# Mutating an antibody against a bacterial nitroreductase-family protein

Our target, a deazaflavin-dependent oxidoreductase of the nitroreductase family: MRMTNQTIHQHTGDDFCYLTTTGRVTGRPHEIEIWFALHENMLYMLSGGREKSDWVKNLQKNPQVRVRFGGETLQGHARIVTDEGEDALARRIVVAKYQPRGTDDLTEWGRTSLAVAVDMAG

Our starting antibody, its heavy and light variable domains each numbered sequentially: VH: EVQLVESGGGLVQPGGSLRLSCAASGFTISDYYIHWVRQAPGKGLEWVASIKKSGSFTSYADSVKGRFTISADTSKNTAYLQMNSLRAEDTAVYYCARSDRVYDDAGGYFRAIFYWGQGTLVTVSS VL: DIQMTQSPSSLSASVGDRVTITCRASQSIAKFLAWYQQKPGKAPKLLIYSADNLASGVPSRFSGSRSGTDFTLTISSLQPEDFATYYCQQYFFYYTFGQGTKVEIK

In silico complex, binder last:
Amino acid sequence: MRMTNQTIHQHTGDDFCYLTTTGRVTGRPHEIEIWFALHENMLYMLSGGREKSDWVKNLQKNPQVRVRFGGETLQGHARIVTDEGEDALARRIVVAKYQPRGTDDLTEWGRTSLAVAVDMAG
Amino acid sequence: EVQLVESGGGLVQPGGSLRLSCAASGFTISDYYIHWVRQAPGKGLEWVASIKKSGSFTSYADSVKGRFTISADTSKNTAYLQMNSLRAEDTAVYYCARSDRVYDDAGGYFRAIFYWGQGTLVTVSS
Amino acid sequence: DIQMTQSPSSLSASVGDRVTITCRASQSIAKFLAWYQQKPGKAPKLLIYSADNLASGVPSRFSGSRSGTDFTLTISSLQPEDFATYYCQQYFFYYTFGQGTKVEIK
Repeated sequence: MRMTNQTIHQHTGDDFCYLTTTGRVTGRPHEIEIWFALHENMLYMLSGGREKSDWVKNLQKNPQVRVRFGGETLQGHARIVTDEGEDALARRIVVAKYQPRGTDDLTEWGRTSLAVAVDMAG
Repeated sequence: EVQLVESGGGLVQPGGSLRLSCAASGFTISDYYIHWVRQAPGKGLEWVASIKKSGSFTSYADSVKGRFTISADTSKNTAYLQMNSLRAEDTAVYYCARSDRVYDDAGGYFRAIFYWGQGTLVTVSS
Repeated sequence: DIQMTQSPSSLSASVGDRVTITCRASQSIAKFLAWYQQKPGKAPKLLIYSADNLASGVPSRFSGSRSGTDFTLTISSLQPEDFATYYCQQYFFYYTFGQGTKVEIK
């Protein structure tokens, strides 16, 4: 874990971060607005479209990504979460953050989505 | 093929009641949010109510809270809108609609309306 | 409440014209905006979602764009079947529709 943990945790309450992946066909930047949760130096996101989502397909080809919080941009290394404990953590903290903010139940979305982590220390 | 067919519209007096039905085919109604959206004559579209999981998750526009109840019967694959204490301003075509997740919008949480029924007319007049 | 303001309320155009309809949100809705087409006596039909994604089966002459809270629907070469009323709709927090834009053929 890097000393930037304190800086990124200023943004724990932000509604969105802006994830930039590299287009797997075009090589051009692909930026999305996405829900996220932070745990230590790790950024967690869920993909309801799982591997069908373009941002997931992109990061599978090139795991070097950028993440923007407000005016701050950090480099990161993206991966699909495969560890069962980390997977459960990712789903729990993303759902817990957004359930009070949403107008519908997130239980099914949280259960069926693909968890993605970004290590912002590397 | 996804289809939504509304029924139950008609003429009703102010203060009266009416129940609309939305028969769904091509999908299981309990897997999706179902909405009622209305359109007064010559006016725009107004969201009225939403339901998922046969009533566990319902929401209503302020203009209809306490008067309208949305429900679903999964054995009949049908959603309903019970309208009580009807007023002249409730006169509209009532559409049944299904929303689907948009995968790239915030990780697939947000839902846009992809399917509409043909509507059923409710006229509230004395 | 999130208000959606469409302009113009109506327009007249000839077949082959480029038509532009705008929609402004009263606050940020990110890209969570849809466009619908509605013909008289018919249900709305989805054209665009996520501000600029074409719905399945919609002709490529339709396109959408976003600049901040301003959203645009463009029909690049108007066809006779495009004579309709068009609505924008935000789906960021519940649903709010614009008041509609009626497109009439000269």

Let's get our bearings on the target. The site includes D15 and F16 in a loop, E33 to W35 at the end of a strand, S53 to W55, and the helices and loop from Y98 to W109. It mixes aromatic rings with acidic side chains.

Every structure here is a prediction, and what we say about binding comes from those predictions, with no measurement behind it. The starting antibody, for now the best design so far, cannot be placed reliably on the target.

## Heavy-chain D104V

We begin with heavy-chain D104V, and the mutant ranks lower. Valine removes a negative charge from CDR-H3, but neither version docks convincingly, so contacts cannot tell us why.

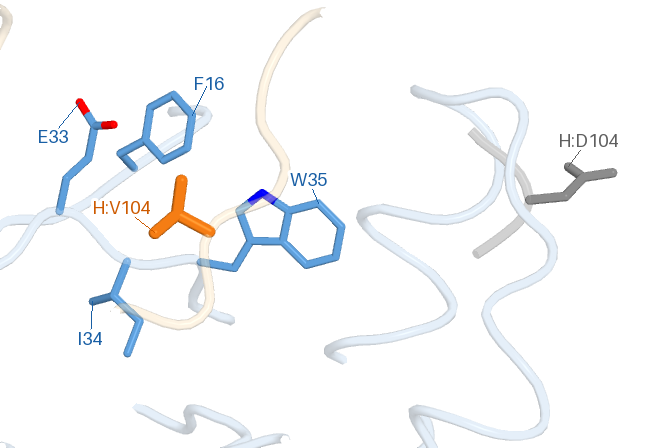
Heavy-chain D104V near target F16 and W35, old binder overlaid on the new pose, with the old side chain gray, the new orange and target residues blue. Only one of the repeated predictions is pictured each time, with dashes for its possible hydrogen bonds; a bond that most other predictions lack is treated as absent in the text.

## Heavy-chain Y103R, G108A, Y109T and F110D

With heavy-chain Y103R, G108A, Y109T and F110D, predicted binding is weaker. CDR-H3 trades aromatic rings for polar and charged groups, and its placement stays uncertain.

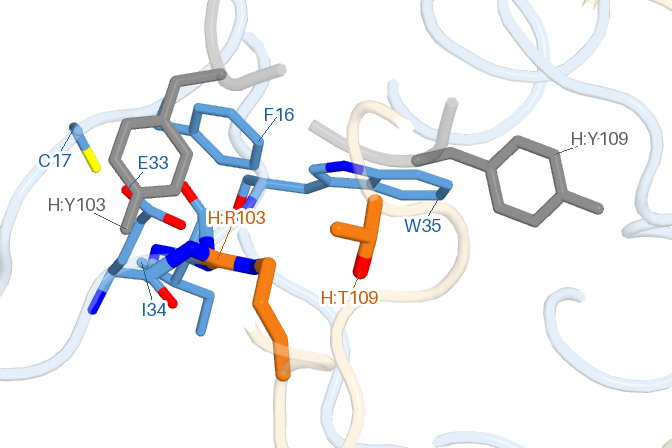
Heavy-chain Y109T and Y103R near target F16, E33 and W35, old binder overlaid.

## Heavy-chain A106S and F110Q, light-chain K31N

Heavy-chain A106S and F110Q with light-chain K31N rank lower. These put neutral polar groups into CDR-H3 and CDR-L1, without yielding an interface we can interpret.

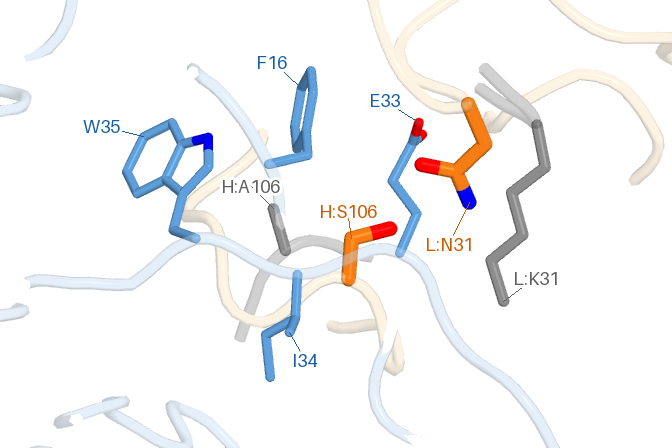
Heavy-chain A106S and light-chain K31N near target F16, E33 and W35.

## Heavy-chain Y33R, F57L, A106F and G107V

Heavy-chain Y33R, F57L, A106F and G107V weaken predicted binding. CDR-H1 and CDR-H2 each lose a ring while CDR-H3 gains greasy bulk, and the pose remains unresolved.

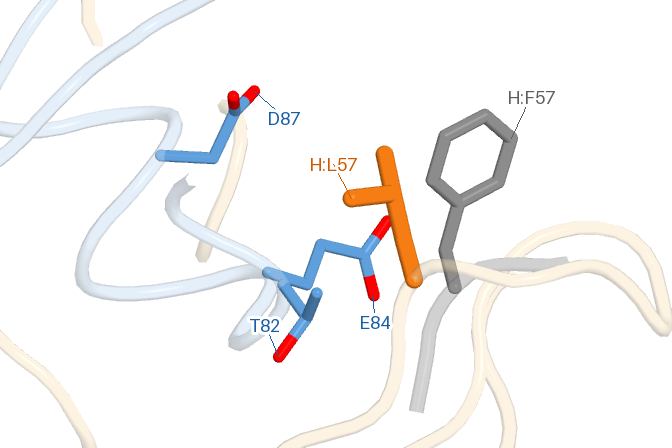
Heavy-chain F57L near target T82, E84 and D87, old binder overlaid.

## Heavy-chain R101E, F110Q and A112V, light-chain K31N

Combine heavy-chain R101E, F110Q and A112V with light-chain K31N, and the mutant ranks lower. The antibody becomes more negative, which might suit an acidic site poorly, though no dependable contacts support that guess.

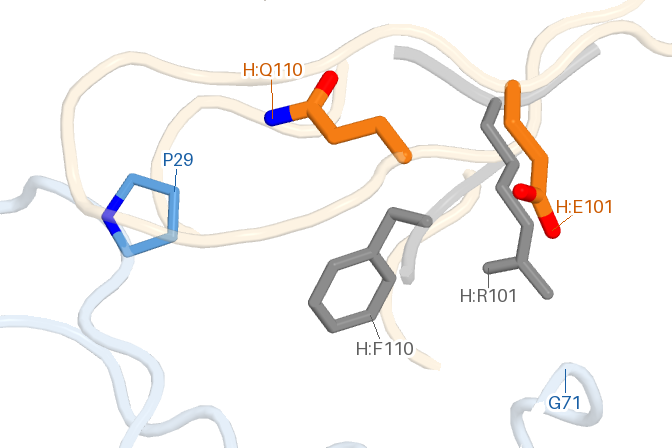
Heavy-chain F110Q and R101E near target P29 and G71, old binder overlaid.

## Heavy-chain Y33T, K52R and R101L

For heavy-chain Y33T, K52R and R101L, predicted binding comes out weaker. Each heavy-chain CDR changes, and without a trustworthy pose we cannot separate the effects.

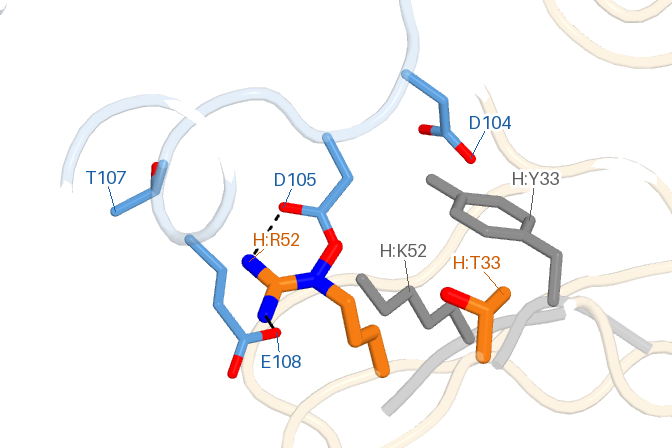
Heavy-chain Y33T and K52R near target D104, D105 and E108.

## Heavy-chain F57K and A106V, light-chain K31Y and F93L

Heavy-chain F57K and A106V, together with light-chain K31Y and F93L, rank lower. CDR-H2 gains a positive charge and CDR-L1 loses one, but the antibody finds no definite position.

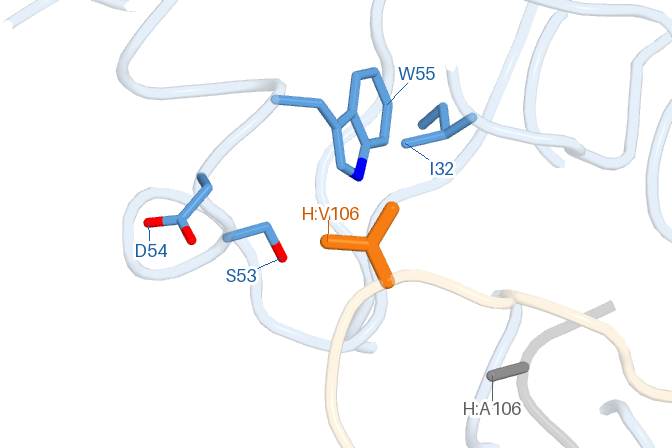
Heavy-chain A106V near target I32, D54 and W55, old binder overlaid.

## Heavy-chain D104R

Heavy-chain D104R gives weaker predicted binding, and no reliable pose to explain it. Neither removing nor reversing this CDR-H3 charge has helped.

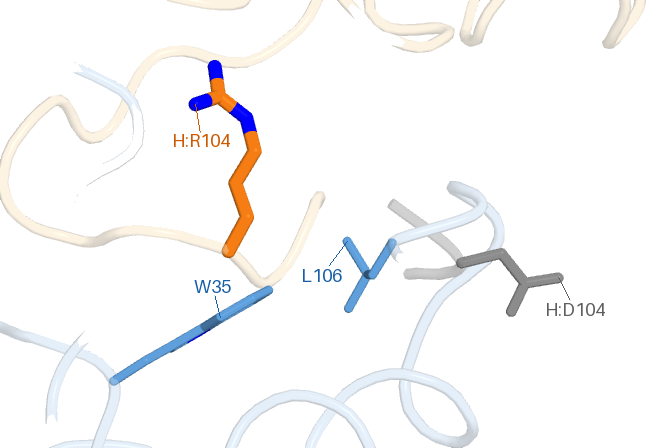
Heavy-chain D104R near target W35 and L106, old binder overlaid.

## Heavy-chain K53P and F57Y, light-chain K31N

The mutant with heavy-chain K53P and F57Y and light-chain K31N ranks lower. CDR-H2 gains a rigid proline and a hydroxyl, and two lysines go. Docking is still ambiguous.

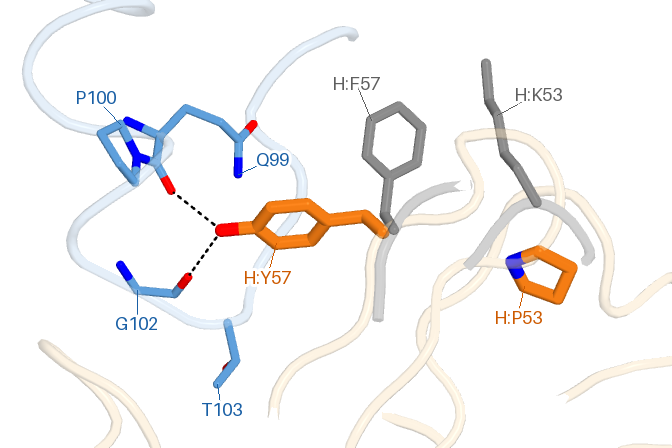
Heavy-chain F57Y and K53P near target Q99, P100 and T103, old binder overlaid.

## Heavy-chain Y103E and G107P, light-chain F93A

Heavy-chain Y103E and G107P with light-chain F93A weaken predicted binding. CDR-H3 becomes more acidic and constrained, and CDR-L3 loses a ring. We have no firm contacts to read, and the starting antibody remains the best design so far.

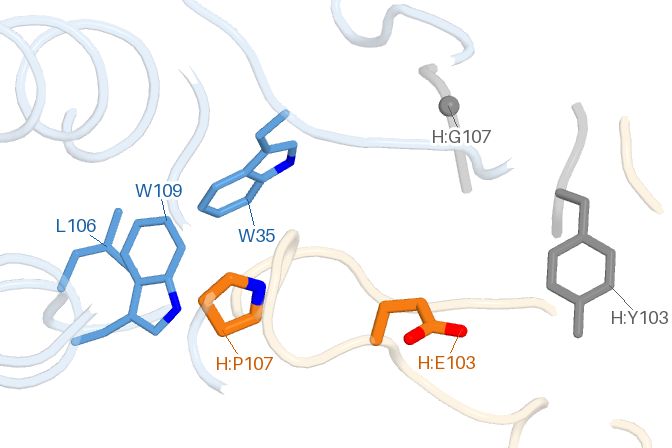
Heavy-chain G107P and Y103E near target W35, L106 and W109, old binder overlaid.

## Heavy-chain Y109P

Now take heavy-chain Y109P, which ranks higher. With tyrosine here, we could not place the antibody. With proline, it docks, and this CDR-H3 residue rests against target W35, L106 and W109.

Why might that be? Proline's compact, nonpolar ring suits tryptophan faces and leucine, and it restricts the backbone, perhaps holding the loop in a shape that fits. The threonine we saw earlier, among other mutations, offers no such ring. Because Y109P comes alone, it earns the credit, and we carry it forward.

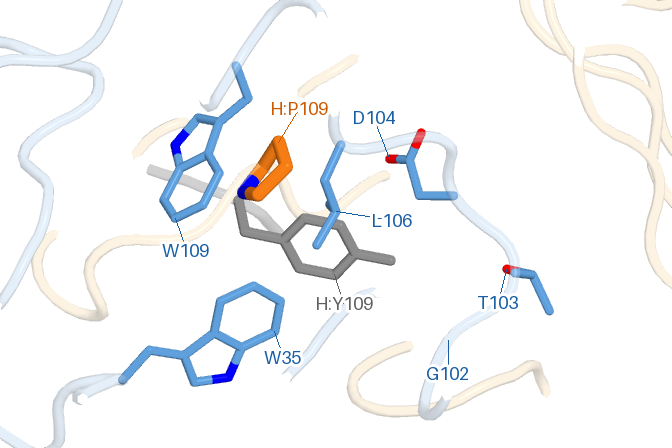
Heavy-chain Y109P with target W35, L106 and W109.

## Heavy-chain F57K, F110W and R111N

Adding heavy-chain F57K, F110W and R111N leaves predicted binding about the same. In CDR-H2, heavy-chain F57 lies across target T103, D104 and D105, whereas lysine keeps only the contact with D105. At heavy-chain 110, either ring touches target W35. At heavy-chain 111, arginine's packing and salt bridge with target D104 give way to a hydrogen bond from asparagine.

These positions may be tolerant, or gains and losses may cancel. We keep Y109P alone.

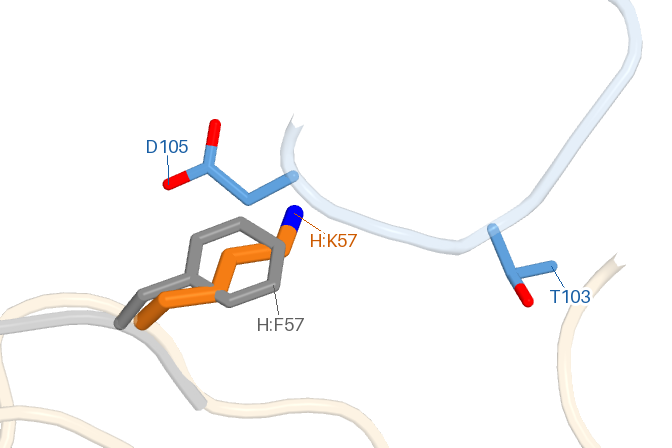
Heavy-chain F57K near target T103 and D105, old binder overlaid.

## Heavy-chain S59N, light-chain F32Y and F93K

With heavy-chain S59N and light-chain F32Y and F93K, predicted binding is much stronger. Look at the light chain first. In CDR-L1, F32 has no lasting contact, but tyrosine packs against target F16. In CDR-L3, F93 lies against target R101 and G102, while lysine instead forms a salt bridge with target D15. Meanwhile, asparagine at heavy-chain 59 only grazes target T103, where serine packs.

Other contacts shift too. Heavy-chain D105 gains hydrogen bonds to target S53 and the backbone of target D54, although this brings like charges close. Heavy-chain Y33 loses its hydrogen bond to target D104, heavy-chain R111 its packing there, and heavy-chain A106 its backbone bond with target W35.

The new aromatic contact and charge pair plausibly help, but no mutation is isolated. All three go forward.

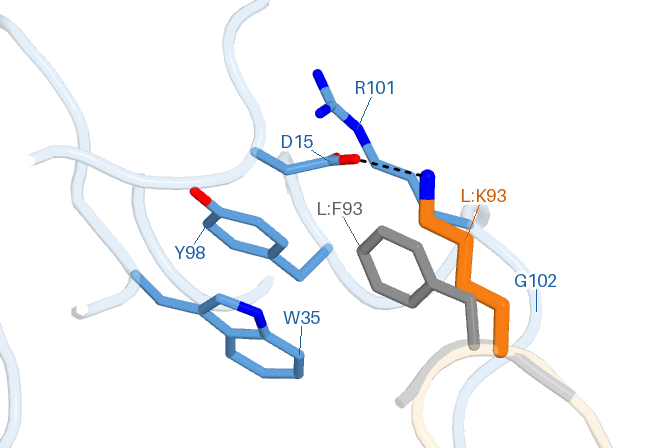
Light-chain F93K with target D15, R101 and G102.

## Heavy-chain I29V, N59S and R111Y, light-chain Y91S

Heavy-chain I29V, N59S and R111Y with light-chain Y91S rank higher. Heavy-chain 59 returns to serine and hydrogen-bonds to the backbone of target G102. Heavy-chain 111 exchanges its salt bridge with target D104 for tyrosine packing, suggesting that charge is dispensable there. Heavy-chain 29, in CDR-H1, makes no persistent contact either way.

Light-chain Y91 has no stable contact, yet with serine the backbone here hydrogen-bonds to target R101 and T103. Perhaps the smaller side chain lets CDR-L3 settle closer. Light-chain S28 now touches target F16, and light-chain Y32 adds packing and a hydrogen bond with target W35.

In exchange, heavy-chain D105 loses hydrogen bonds to target S53 and the backbone of target W55, and heavy-chain A106 leaves target I34. The credit belongs to the group, which becomes the best design so far.

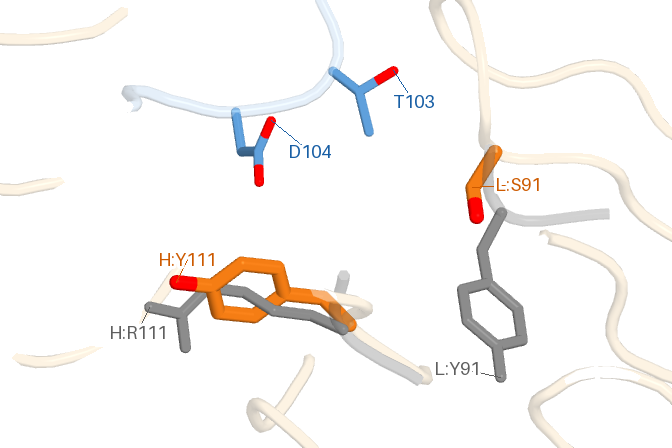
Heavy-chain R111Y and light-chain Y91S with target T103 and D104.

## Light-chain D52S

Light-chain D52S leaves the ranking essentially unchanged. Neither side chain at this CDR-L2 position consistently reaches the target, which probably explains the indifference. We keep aspartate.

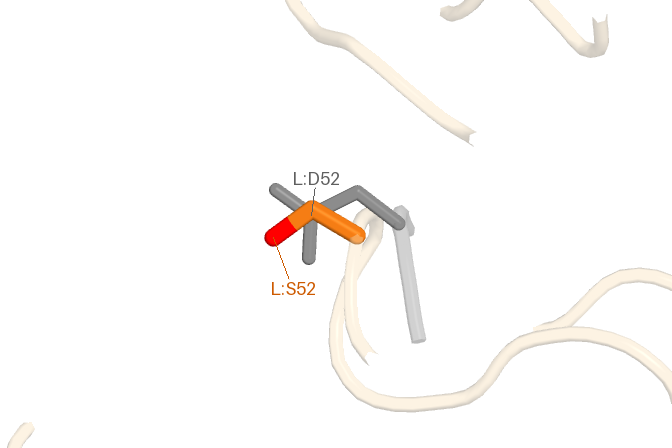
Light-chain D52S, with no target residue close enough to draw.

## Heavy-chain F57Y and P109Y, light-chain I29V and K93R

Heavy-chain F57Y and P109Y with light-chain I29V and K93R rank far lower. Before these mutations, heavy-chain F57 covers target T103 to D105, and heavy-chain P109 sits against target W35, L106 and W109. Light-chain I29 brushes target F16, and light-chain K93 packs against target R101. Afterward, the antibody has no reliable pose.

Losing proline is the likeliest cause, since it undoes the mutation that first gave us a pose, but the others may contribute. We keep none.

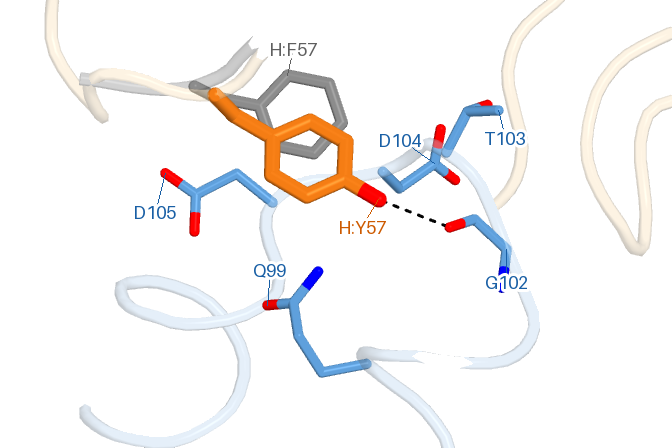
Heavy-chain F57Y with target T103, D104 and D105.

## What this target wants

The overall best carries heavy-chain I29V, Y109P and R111Y, and light-chain F32Y, Y91S and F93K. It ranks far above the start, with a confidently predicted interface.

Here is its sequence: VH: EVQLVESGGGLVQPGGSLRLSCAASGFTVSDYYIHWVRQAPGKGLEWVASIKKSGSFTSYADSVKGRFTISADTSKNTAYLQMNSLRAEDTAVYYCARSDRVYDDAGGPFYAIFYWGQGTLVTVSS VL: DIQMTQSPSSLSASVGDRVTITCRASQSIAKYLAWYQQKPGKAPKLLIYSADNLASGVPSRFSGSRSGTDFTLTISSLQPEDFATYYCQQSFKYYTFGQGTKVEIK

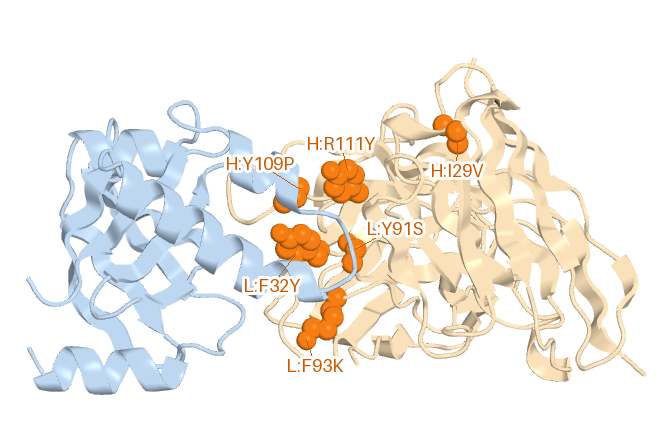
The final complex, with the target pale blue, the antibody pale orange and side chains differing from the start as orange spheres.

So what do the predictions favor? Above all, proline at heavy-chain 109, against target W35, L106 and W109. That is our only gain traced to a single mutation.

They also favor aromatic rings around target F16 and W35, supplied by light-chain Y32 and F92. Along target R101 to T103, they favor backbone hydrogen bonds from light-chain S91, F92 and Y94, with small serines at light-chain 91 and heavy-chain 59. Heavy-chain Y33, F57 and Y111 lay their rings against target D104.

At the edges, light-chain Q27 hydrogen-bonds to target D15, light-chain framework R66 pairs with target E33, and heavy-chain D105 hydrogen-bonds to the backbone of target D54. Light-chain K93 ends up against target R101, so its earlier salt bridge appears optional.

The predictions argue against restoring tyrosine at heavy-chain 109 and, at least in the starting antibody, against valine or arginine at heavy-chain 104. They favor fitted rings and backbone hydrogen bonds, and give little reason to answer every acid on this target with a positive charge.